Shaping an antibody against a Paenibacillus HPr domain

The surface this antibody covers is made of helices and their neighbouring loops, on an HPr domain-containing protein from Paenibacillus. The binder is an Fv, the paired heavy and light variable domains. All structures and outcomes here come from prediction rather than measurement, and real binding may differ.

Target sequence: MKKTFIVKNTDGLHYRPASLIVEIAQQAPCSLKLIKEGKTANPASMMSILKLGVKYGEAITIETEGDHAESILDAIGRIIETNEE

Starting antibody: VH: QVQLQESGPGLVKPSETLSLTCTVSGGFDPLYSYSWIRQPPGKGLEWIGYIRFFGRTNYNPSLKSRVTISVDTAKNQFSLNLNSVTAADTAVYYCARFWLFGGKKNPEDYDRNVWGQGTPVTVSS VL: DIVMTQSPLSLPVTPGEPASMSCRSSQSLLDLDGDNELDWYLQKPGQSPQLLIYLASNRASGVSDRFSGSGSGTNFTLKISRVEAEDVGVYYCMQDLMDTITFGPGTKVDIK

This is the structural model for those sequences.
């Protein structure tokens, strides 16, 4: 499954949202990719996610395949679109 | 709205295993942790441990050797096993879920942290 | 492990007057995003705990603006601007910084 989200977290994918993505990715029973402008991050690596440099208002594509793929995609999408304000 | 409900025996014999189940209406959500907390009569709250959506657990170090928390996502349930109980384990046992994502405002999510009603458990012969 | 302490442990109050209580942690509760992972709960007699304040200073939905939280790092304060009879109960601080959760011992608020 594949879905594109607009980042609505005003600080982008900083430490807390990135740490939640890492936790989900490390435990997920499916494959997971984070893609920005043709660059793929390892979602189980904090440094890889932070190096994408995803900012407020930018698009990121999430791709999942396998068991629980839809629920995982939706959970990560909520992390990306949650505004802390 | 999500509701949490504890179930299990109210009386357990010393040296036996206390087994409780929490039913989560609406099912599990990856953005929450699911905890067991207890409160002995007239005393404060003590966190027992949590389980995450995919089965990751962590436990209170003082209880860790006796505690197992598990999840059954098909039944919308997570469970507590506390081994080798004594009178000191007499308490009200709560299940609760805690929002993992930070932020000062949750848009229209009034269920940031949700607690069950609690179930009293007595350890006695 | 993070140790949580609260003072006073017992706080007799008069309705209409302000009240204040404190919570102290053995180590800083600031996370990497600069948020204090400190929540306040009220447990009214015979009830489950209810969330009052999250991340040190944010009121939970439906909580009266008579309640305010402040502080950072290791020292936190909960204030009630004007105590009402419905405020009776035990107030717990809770830390959720690490992979563990710790409650403070509670401050019991009673009417004089």
């Amino acid at each position: 499954m594949k879905k594109t989200f607009i980042v609505k977290n005003t600080d982008g994918l900083h430490y807390r949202p990135a740490s939640l993505i890492v936790e989900i990715a490390q435990q997920a029973p499916c494959s997971l990719k984070l893609i920005k402008e043709g660059k793929t991050a390892n979602p189980a690596s904090m440094m890889s996610i932070l190096k994408l440099g995803v900012k407020y208002g930018e698009a990121i594509t999430i791709e999942t395949e396998g068991d629980h793929a839809e629920s995982i995609l939706d959970a990560i999408g909520r992390i990306i679109e949650t505004n802390e304000e | 709205q999500v509701q949490l409900q504890e179930s299990g025996p109210g009386l357990v014999k010393p040296s036996e295993t206390l087994s409780l189940t929490c039913t989560v209406s609406g099912g599990f959500d990856p953005l929450y942790s699911y905890s067991w907390i207890r409160q002995p009569p007239g005393k404060g709250l003590e966190w027992i441990g949590y389980i995450r959506f995919f089965g990751r657990t962590n436990y209170n170090p003082s209880l860790k050797s006796r505690v197992t928390i598990s999840v059954d996502t098909a039944k919308n349930q997570f469970s507590l096993n506390l081994n080798s109980v004594t009178a000191a384990d007499t308490a009200v046992y709560y299940c609760a879920r805690f929002w993992l994502f930070g932020g000062k405002k949750n848009p229209e999510d009034y269920d940031r942290n949700v607690w069950g009603q609690g179930t009293p458990v007595t350890v006695s012969s | 492990d993070i140790v949580m302490t609260q003072s006073p442990l017992s706080l007799p109050v008069t309705p209409g007057e302000p009240a204040s209580m404190s919570c102290r942690s053995s180590q800083s509760l600031l996370d990497l995003d600069g948020d204090n992972e400190l929540d306040w709960y009220l447990q009214k007699p015979g009830q489950s705990p209810q969330l009052l304040i999250y991340l040190a200073s944010n009121r939970a939905s439906g909580v009266s603006d008579r309640f305010s939280g402040s502080g950072s790092g290791t020292n936190f304060t909960l204030k009630i601007s004007r105590v009402e009879a419905e405020d009776v109960g035990v107030y717990y601080c809770m830390q959720d910084l690490m992979d563990t959760i710790t409650f403070g011992p509670g401050t019991k608020v009673d009417i004089k």

Numbering runs sequentially along each chain, not by an antibody scheme. Residues marked heavy or light are the antibody's, and the rest are the target's. Each step mutates the best design so far, called the parent sequence.

The starting antibody has no reliably predicted placement, so what does light aspartate 33 to tyrosine do? Computed binding goes up. The new side chain, in CDR-L1, lies against Arg16 and hydrogen bonds to Ser19. Tyrosine offers both a flat ring and a hydroxyl, which plausibly suits this polar patch. The mutant becomes the parent sequence.

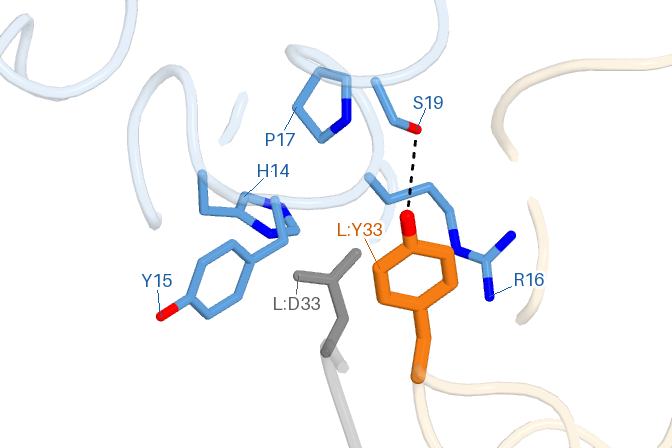
Light aspartate 33 to tyrosine near target His14, Arg16 and Ser19, with the old side chain gray, the new one orange and the target blue. Throughout, dashed lines are the polar contacts of just the one model drawn; the text counts only contacts that most of the models share.

What happens with heavy phenylalanine 54 to glycine, light aspartate 31 to asparagine and light tyrosine 33 to methionine? The trio is predicted to diminish binding and is dropped. Heavy Phe54, in CDR-H2, rests on Gln27, Ala28, Pro29 and Ile72 in the parent, while light Asp31 only grazes Arg16. The mutant cannot be placed with confidence. Losing two contacting rings is a likely cause, though their shares cannot be separated.

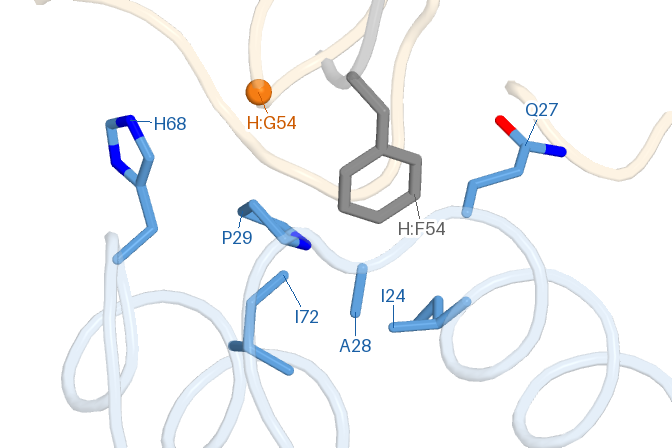
Heavy phenylalanine 54 to glycine beside target Gln27, Ala28, Pro29 and Ile72.

How much can heavy aspartate 29 to asparagine matter? Computed binding goes down, so the parent stays. This CDR-H1 aspartate forms a salt bridge with Arg78, and with asparagine the docking becomes uncertain. Because the mutation comes alone and nearly preserves shape, the negative charge appears to be what counts.

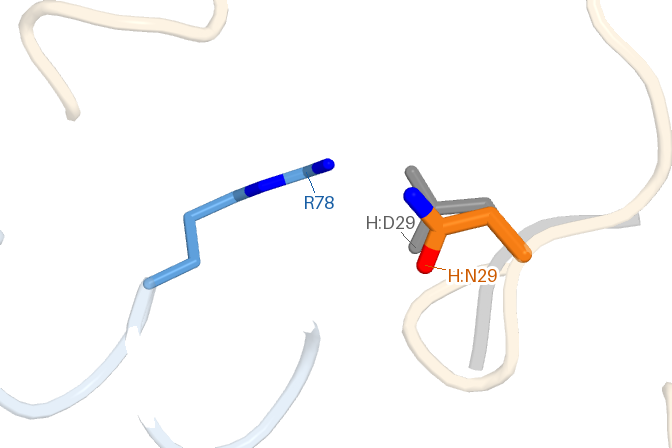
Heavy aspartate 29 to asparagine beside target Arg78.

Where do heavy lysine 104 to asparagine, light aspartate 31 to glycine and light tyrosine 33 to asparagine lead? They diminish predicted binding and are discarded. No dependable arrangement emerges. In the parent, heavy Lys104 merely brushes Glu84 and light Asp31 brushes Arg16, so suspicion falls on the loss of light Tyr33, whose ring asparagine cannot imitate. Two potentially useful charges vanish too, however.

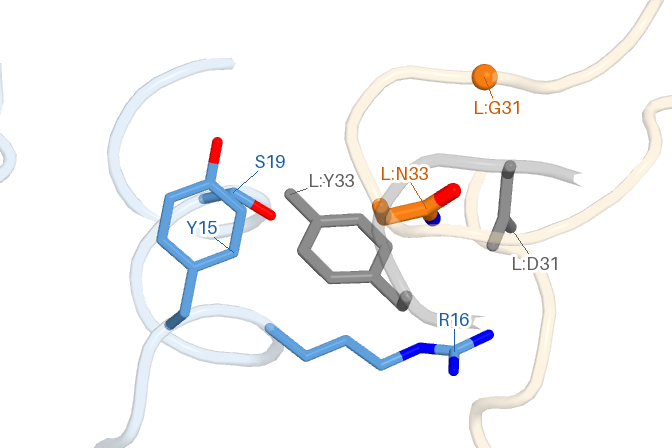
Light tyrosine 33 to asparagine and light aspartate 31 to glycine near target Tyr15, Arg16 and Ser19.

What about heavy proline 30 to tyrosine, heavy phenylalanine 101 to asparagine and light tyrosine 33 to phenylalanine? Computed binding goes down sharply, and the parent stands. Heavy Pro30 normally touches Ala75, and heavy Phe101, in CDR-H3, covers Leu20, Ile79, Thr82 and Glu84. The mutant has no trustworthy position on the target. A polar amide facing leucine and isoleucine, crowding near Ala75 and the missing hydroxyl at light 33 could each contribute.

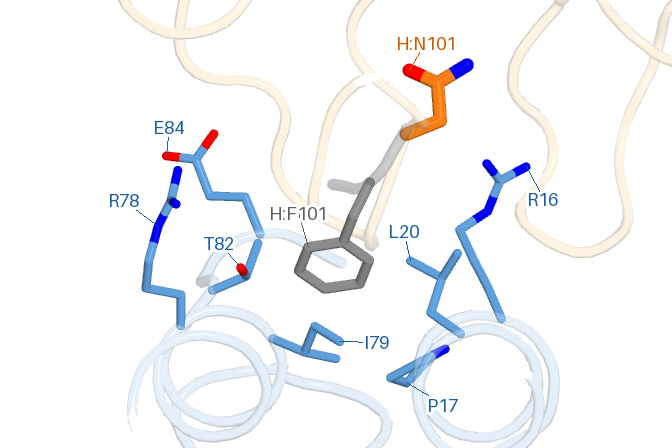
Heavy phenylalanine 101 to asparagine near target Leu20, Ile79, Thr82 and Glu84.

How does the antibody take heavy arginine 52 to proline, heavy phenylalanine 53 to lysine and heavy glycine 102 to arginine? A large drop in binding is predicted, and none is kept. The mutations remove a salt bridge from heavy Arg52 to Glu23 and the ring of heavy Phe53 from His68 and Ser71, while enlarging a glycine that skims Glu84. The complex no longer settles convincingly, perhaps also because proline distorts CDR-H2.

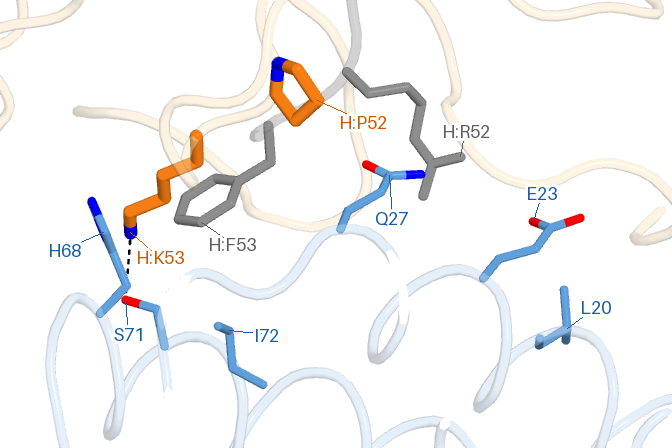
Heavy phenylalanine 53 to lysine and heavy arginine 52 to proline near target Glu23, His68 and Ser71.

What comes of heavy proline 30 to isoleucine with heavy arginine 56 to asparagine? The pair is predicted to boost binding and joins the parent sequence. Where proline reaches only Ala75, isoleucine also meets Ile24, Ser71 and Ile72. Heavy 56 makes only glancing contact with Gln27 either way. Better filling of a largely hydrophobic patch is the likelier explanation, although neither mutation is tested alone.

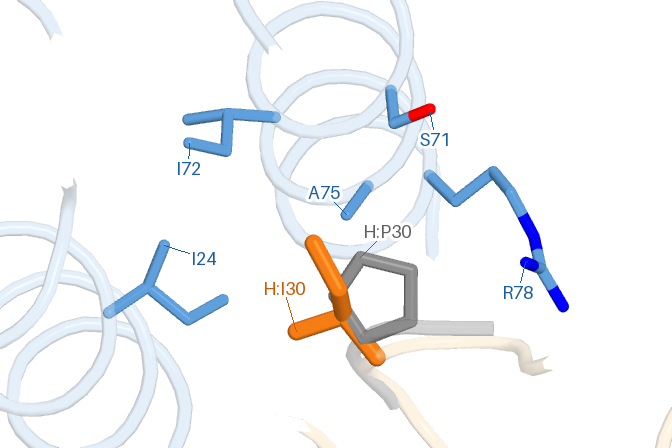
Heavy proline 30 to isoleucine among target Ile24, Ser71, Ile72 and Ala75.

How does CDR-H3 respond to heavy phenylalanine 101 to leucine, glycine 102 to lysine and glycine 103 to valine? Computed binding goes up, and all three carry forward. In the current parent, heavy Phe101 lies on Arg16, Pro17, Leu20 and Thr82, whereas leucine sits on Leu20 and Ile79. Heavy Lys102 turns a faint touch on Arg16 into a backbone hydrogen bond, and heavy Val103 has no stable contact. Leucine may suit its aliphatic neighbours, and replacing two glycines may stiffen the loop.

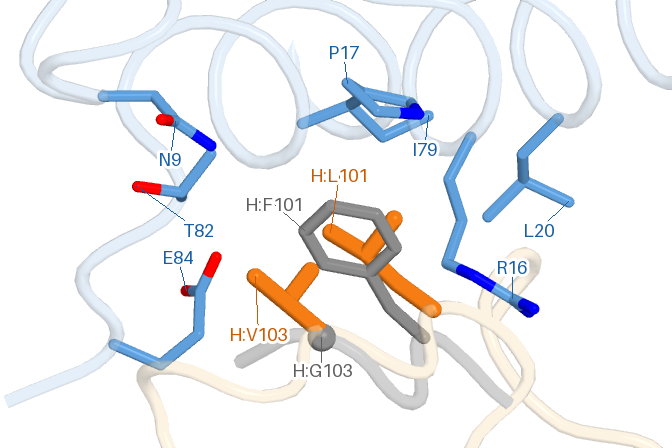
Heavy phenylalanine 101 to leucine and heavy glycine 103 to valine near target Arg16, Leu20 and Ile79.

What follows from heavy aspartate 29 to proline, heavy isoleucine 30 to valine and light aspartate 31 to serine? Predicted binding goes down, and the parent is retained. Two salt bridges disappear, from heavy Asp29 to Arg78 and from light Asp31 to Arg16, and the shorter valine misses Ile72. Heavy Phe54 picks up Ile24, apparently too little compensation. This agrees with the earlier sign that Arg78 favors an acidic partner.

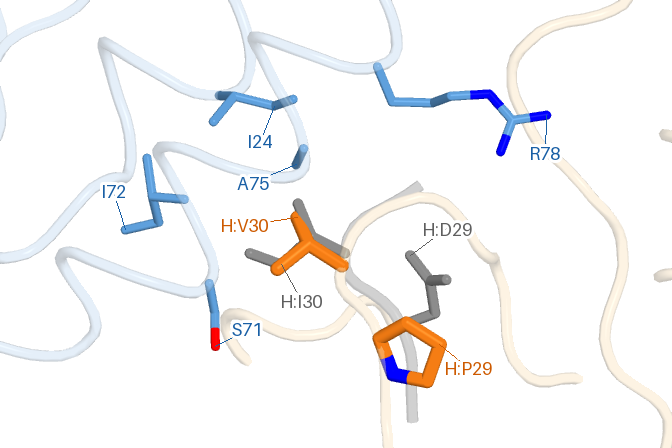
Heavy isoleucine 30 to valine and heavy aspartate 29 to proline near target Ile24, Ile72 and Arg78.

Do heavy lysine 105 to arginine and heavy arginine 112 to glutamate change anything? Computed binding is essentially unchanged, so neither is adopted. Unlike the lysine, heavy Arg105 packs against Glu85 and forms a salt bridge with it, while heavy 112 stays out of contact. Hydrogen bonds also appear from heavy Asn106 to the Asn83 backbone and from light Tyr33 to Ser19. Such polar contacts may barely repay the cost of displacing water.

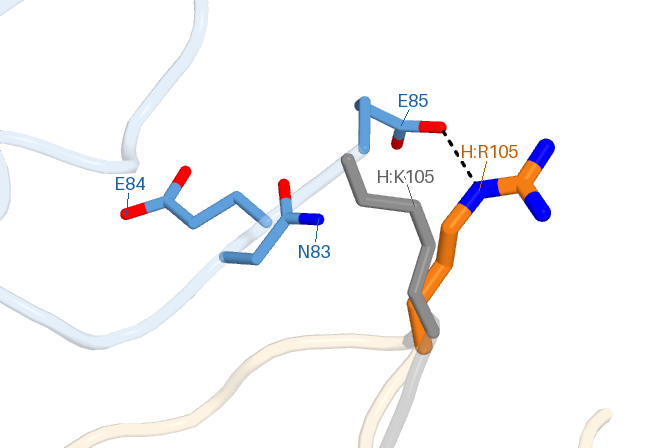
Heavy lysine 105 to arginine near target Asn83, Glu84 and Glu85, with the old binder overlaid on the new pose.

What is the effect of heavy proline 107 to glutamine, heavy tyrosine 110 to leucine and light aspartate 99 to glycine? Together they boost predicted binding and enter the parent sequence. None of these CDR-H3 and CDR-L3 positions touches the target consistently, before or after, so contacts do not explain the gain.

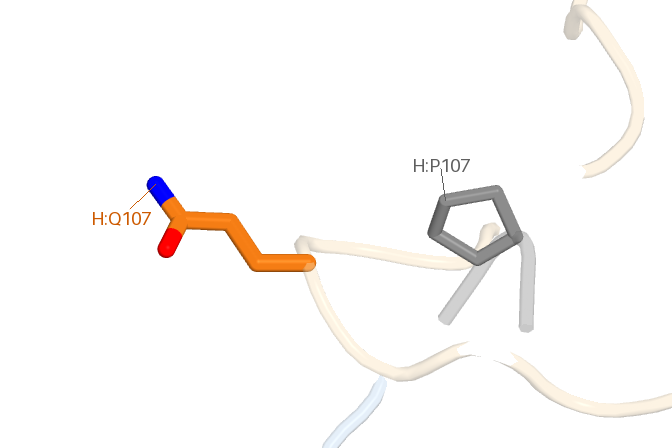
Heavy proline 107 to glutamine, with the old binder overlaid on the new pose and no target residue close enough to draw.

How do heavy arginine 52 to lysine, heavy aspartate 109 to glycine and light glutamate 37 to leucine fare? Up goes computed binding, and the set is kept. Lysine preserves the salt bridge to Glu23, suggesting that either positive side chain can serve. The other two positions remain out of contact, while heavy Asn106 comes to rest on Thr82. The source of the improvement is unclear.

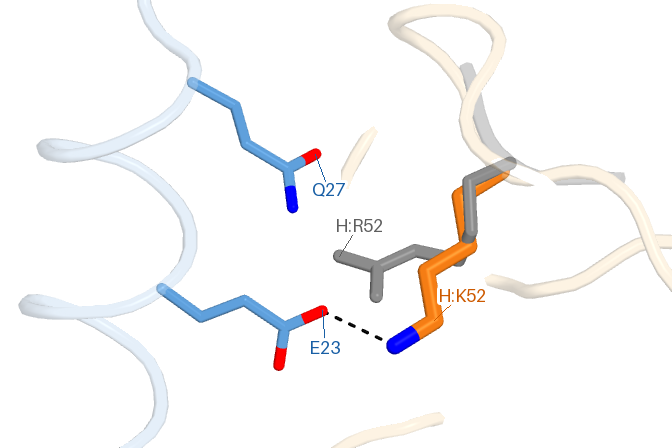
Heavy arginine 52 to lysine beside target Glu23 and Gln27.

And heavy phenylalanine 28 to leucine, heavy asparagine 113 to serine and light leucine 30 to valine? Predicted binding holds about level, leaving the parent in place. Neither the old nor the new residues engage the target steadily. Elsewhere, heavy Lys102 makes a backbone hydrogen bond to Arg16 and heavy Lys105 meets Asn83, but heavy Asn106 leaves Thr82, changes that may offset one another.

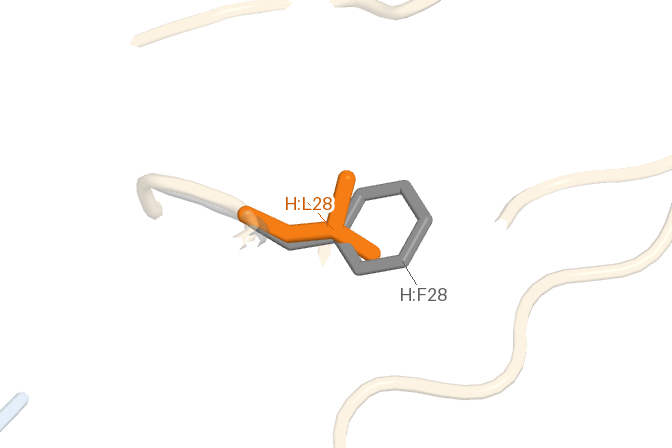
Heavy phenylalanine 28 to leucine, with no target residue near enough to show.

What do heavy leucine 31 to aspartate, heavy valine 103 to phenylalanine and heavy lysine 105 to histidine bring? They are predicted to diminish binding greatly and are set aside. Heavy Leu31 lies on Ala75, Arg78 and Ile79. Aspartate gains a salt bridge to Arg78 but puts charge against the other two, both nonpolar. Heavy 103 trades Glu84 for Ile79 and Glu81, and heavy 105 leaves Glu85, scarcely reaching Thr10 and Glu81. The antibody shifts, making some new contacts but parting heavy Ile30 from Ser71, heavy Phe54 from Ile72 and heavy Leu101 from Thr82. Buried charge or added bulk could be responsible.

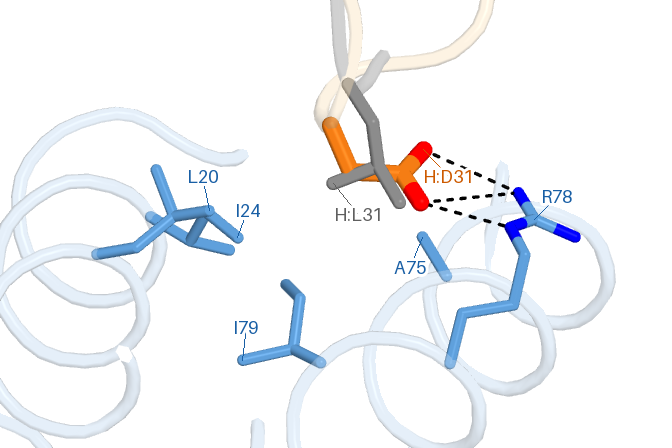
Heavy leucine 31 to aspartate beside target Ala75, Arg78 and Ile79.

What if heavy phenylalanine 28 to leucine is paired with heavy tryptophan 99 to leucine? Computed binding goes up, and both are accepted. The tryptophan only grazes Arg78, and neither leucine holds a target contact. Nearby, heavy Lys102 packs against Arg16, heavy Val103 takes up Thr82 as heavy Asn106 releases it, and heavy Lys104 hydrogen bonds to Glu84, backbone to backbone. A smaller residue at heavy 99 may let CDR-H3 settle differently, though that mutation is never isolated.

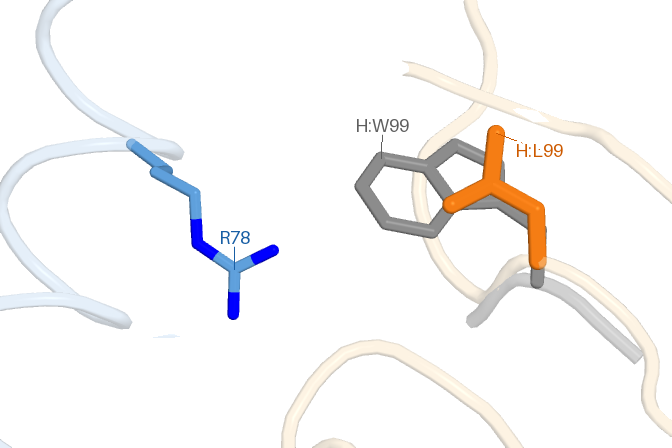
Heavy tryptophan 99 to leucine near target Arg78.

This design is the best overall, with a confidently modelled interface and far better predicted binding than the start.

Final antibody: VH: QVQLQESGPGLVKPSETLSLTCTVSGGLDILYSYSWIRQPPGKGLEWIGYIKFFGNTNYNPSLKSRVTISVDTAKNQFSLNLNSVTAADTAVYYCARFLLLKVKKNQEGLDRNVWGQGTPVTVSS VL: DIVMTQSPLSLPVTPGEPASMSCRSSQSLLDLYGDNLLDWYLQKPGQSPQLLIYLASNRASGVSDRFSGSGSGTNFTLKISRVEAEDVGVYYCMQDLMGTITFGPGTKVDIK

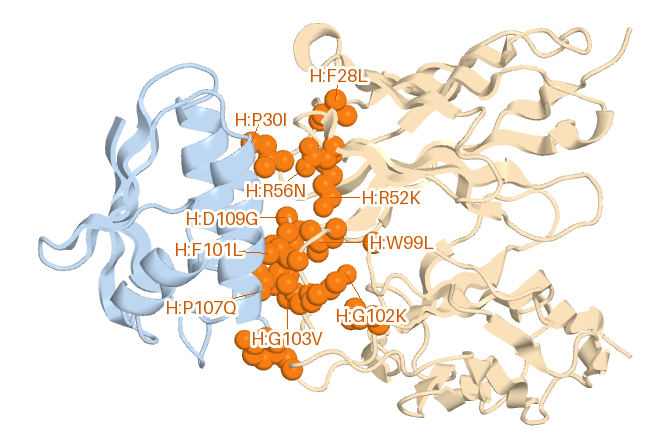
The final complex, with the target pale blue, the binder pale orange and side chains that differ from the start as orange spheres.

So what does this target want? The predictions favor hydrophobic side chains across its helices: heavy Ile30 on Ile24, Ile72 and Ala75, heavy Leu31 on Ala75 and Ile79, heavy Leu100 on Leu20, and heavy Leu101 on Leu20 and Ile79. Aromatic rings at heavy 53 and 54 cover His68, with the latter extending to Gln27, Pro29 and Ile72.

Around that core they favor complementary charges: heavy Asp29 for Arg78, light Asp31 and Asp35 for Arg16, heavy Lys52 for Glu23, and heavy Lys104 for Glu85. Light Tyr33 supplies both packing and hydrogen bonds along His14, Tyr15 and Arg16.

The predictions argue against neutralizing heavy Asp29 and, less directly because those mutations come in groups, against stripping out the contacting rings or putting polar residues at heavy 31 or 101. An extra salt bridge is no guarantee of better computed binding, especially when it disturbs the hydrophobic packing.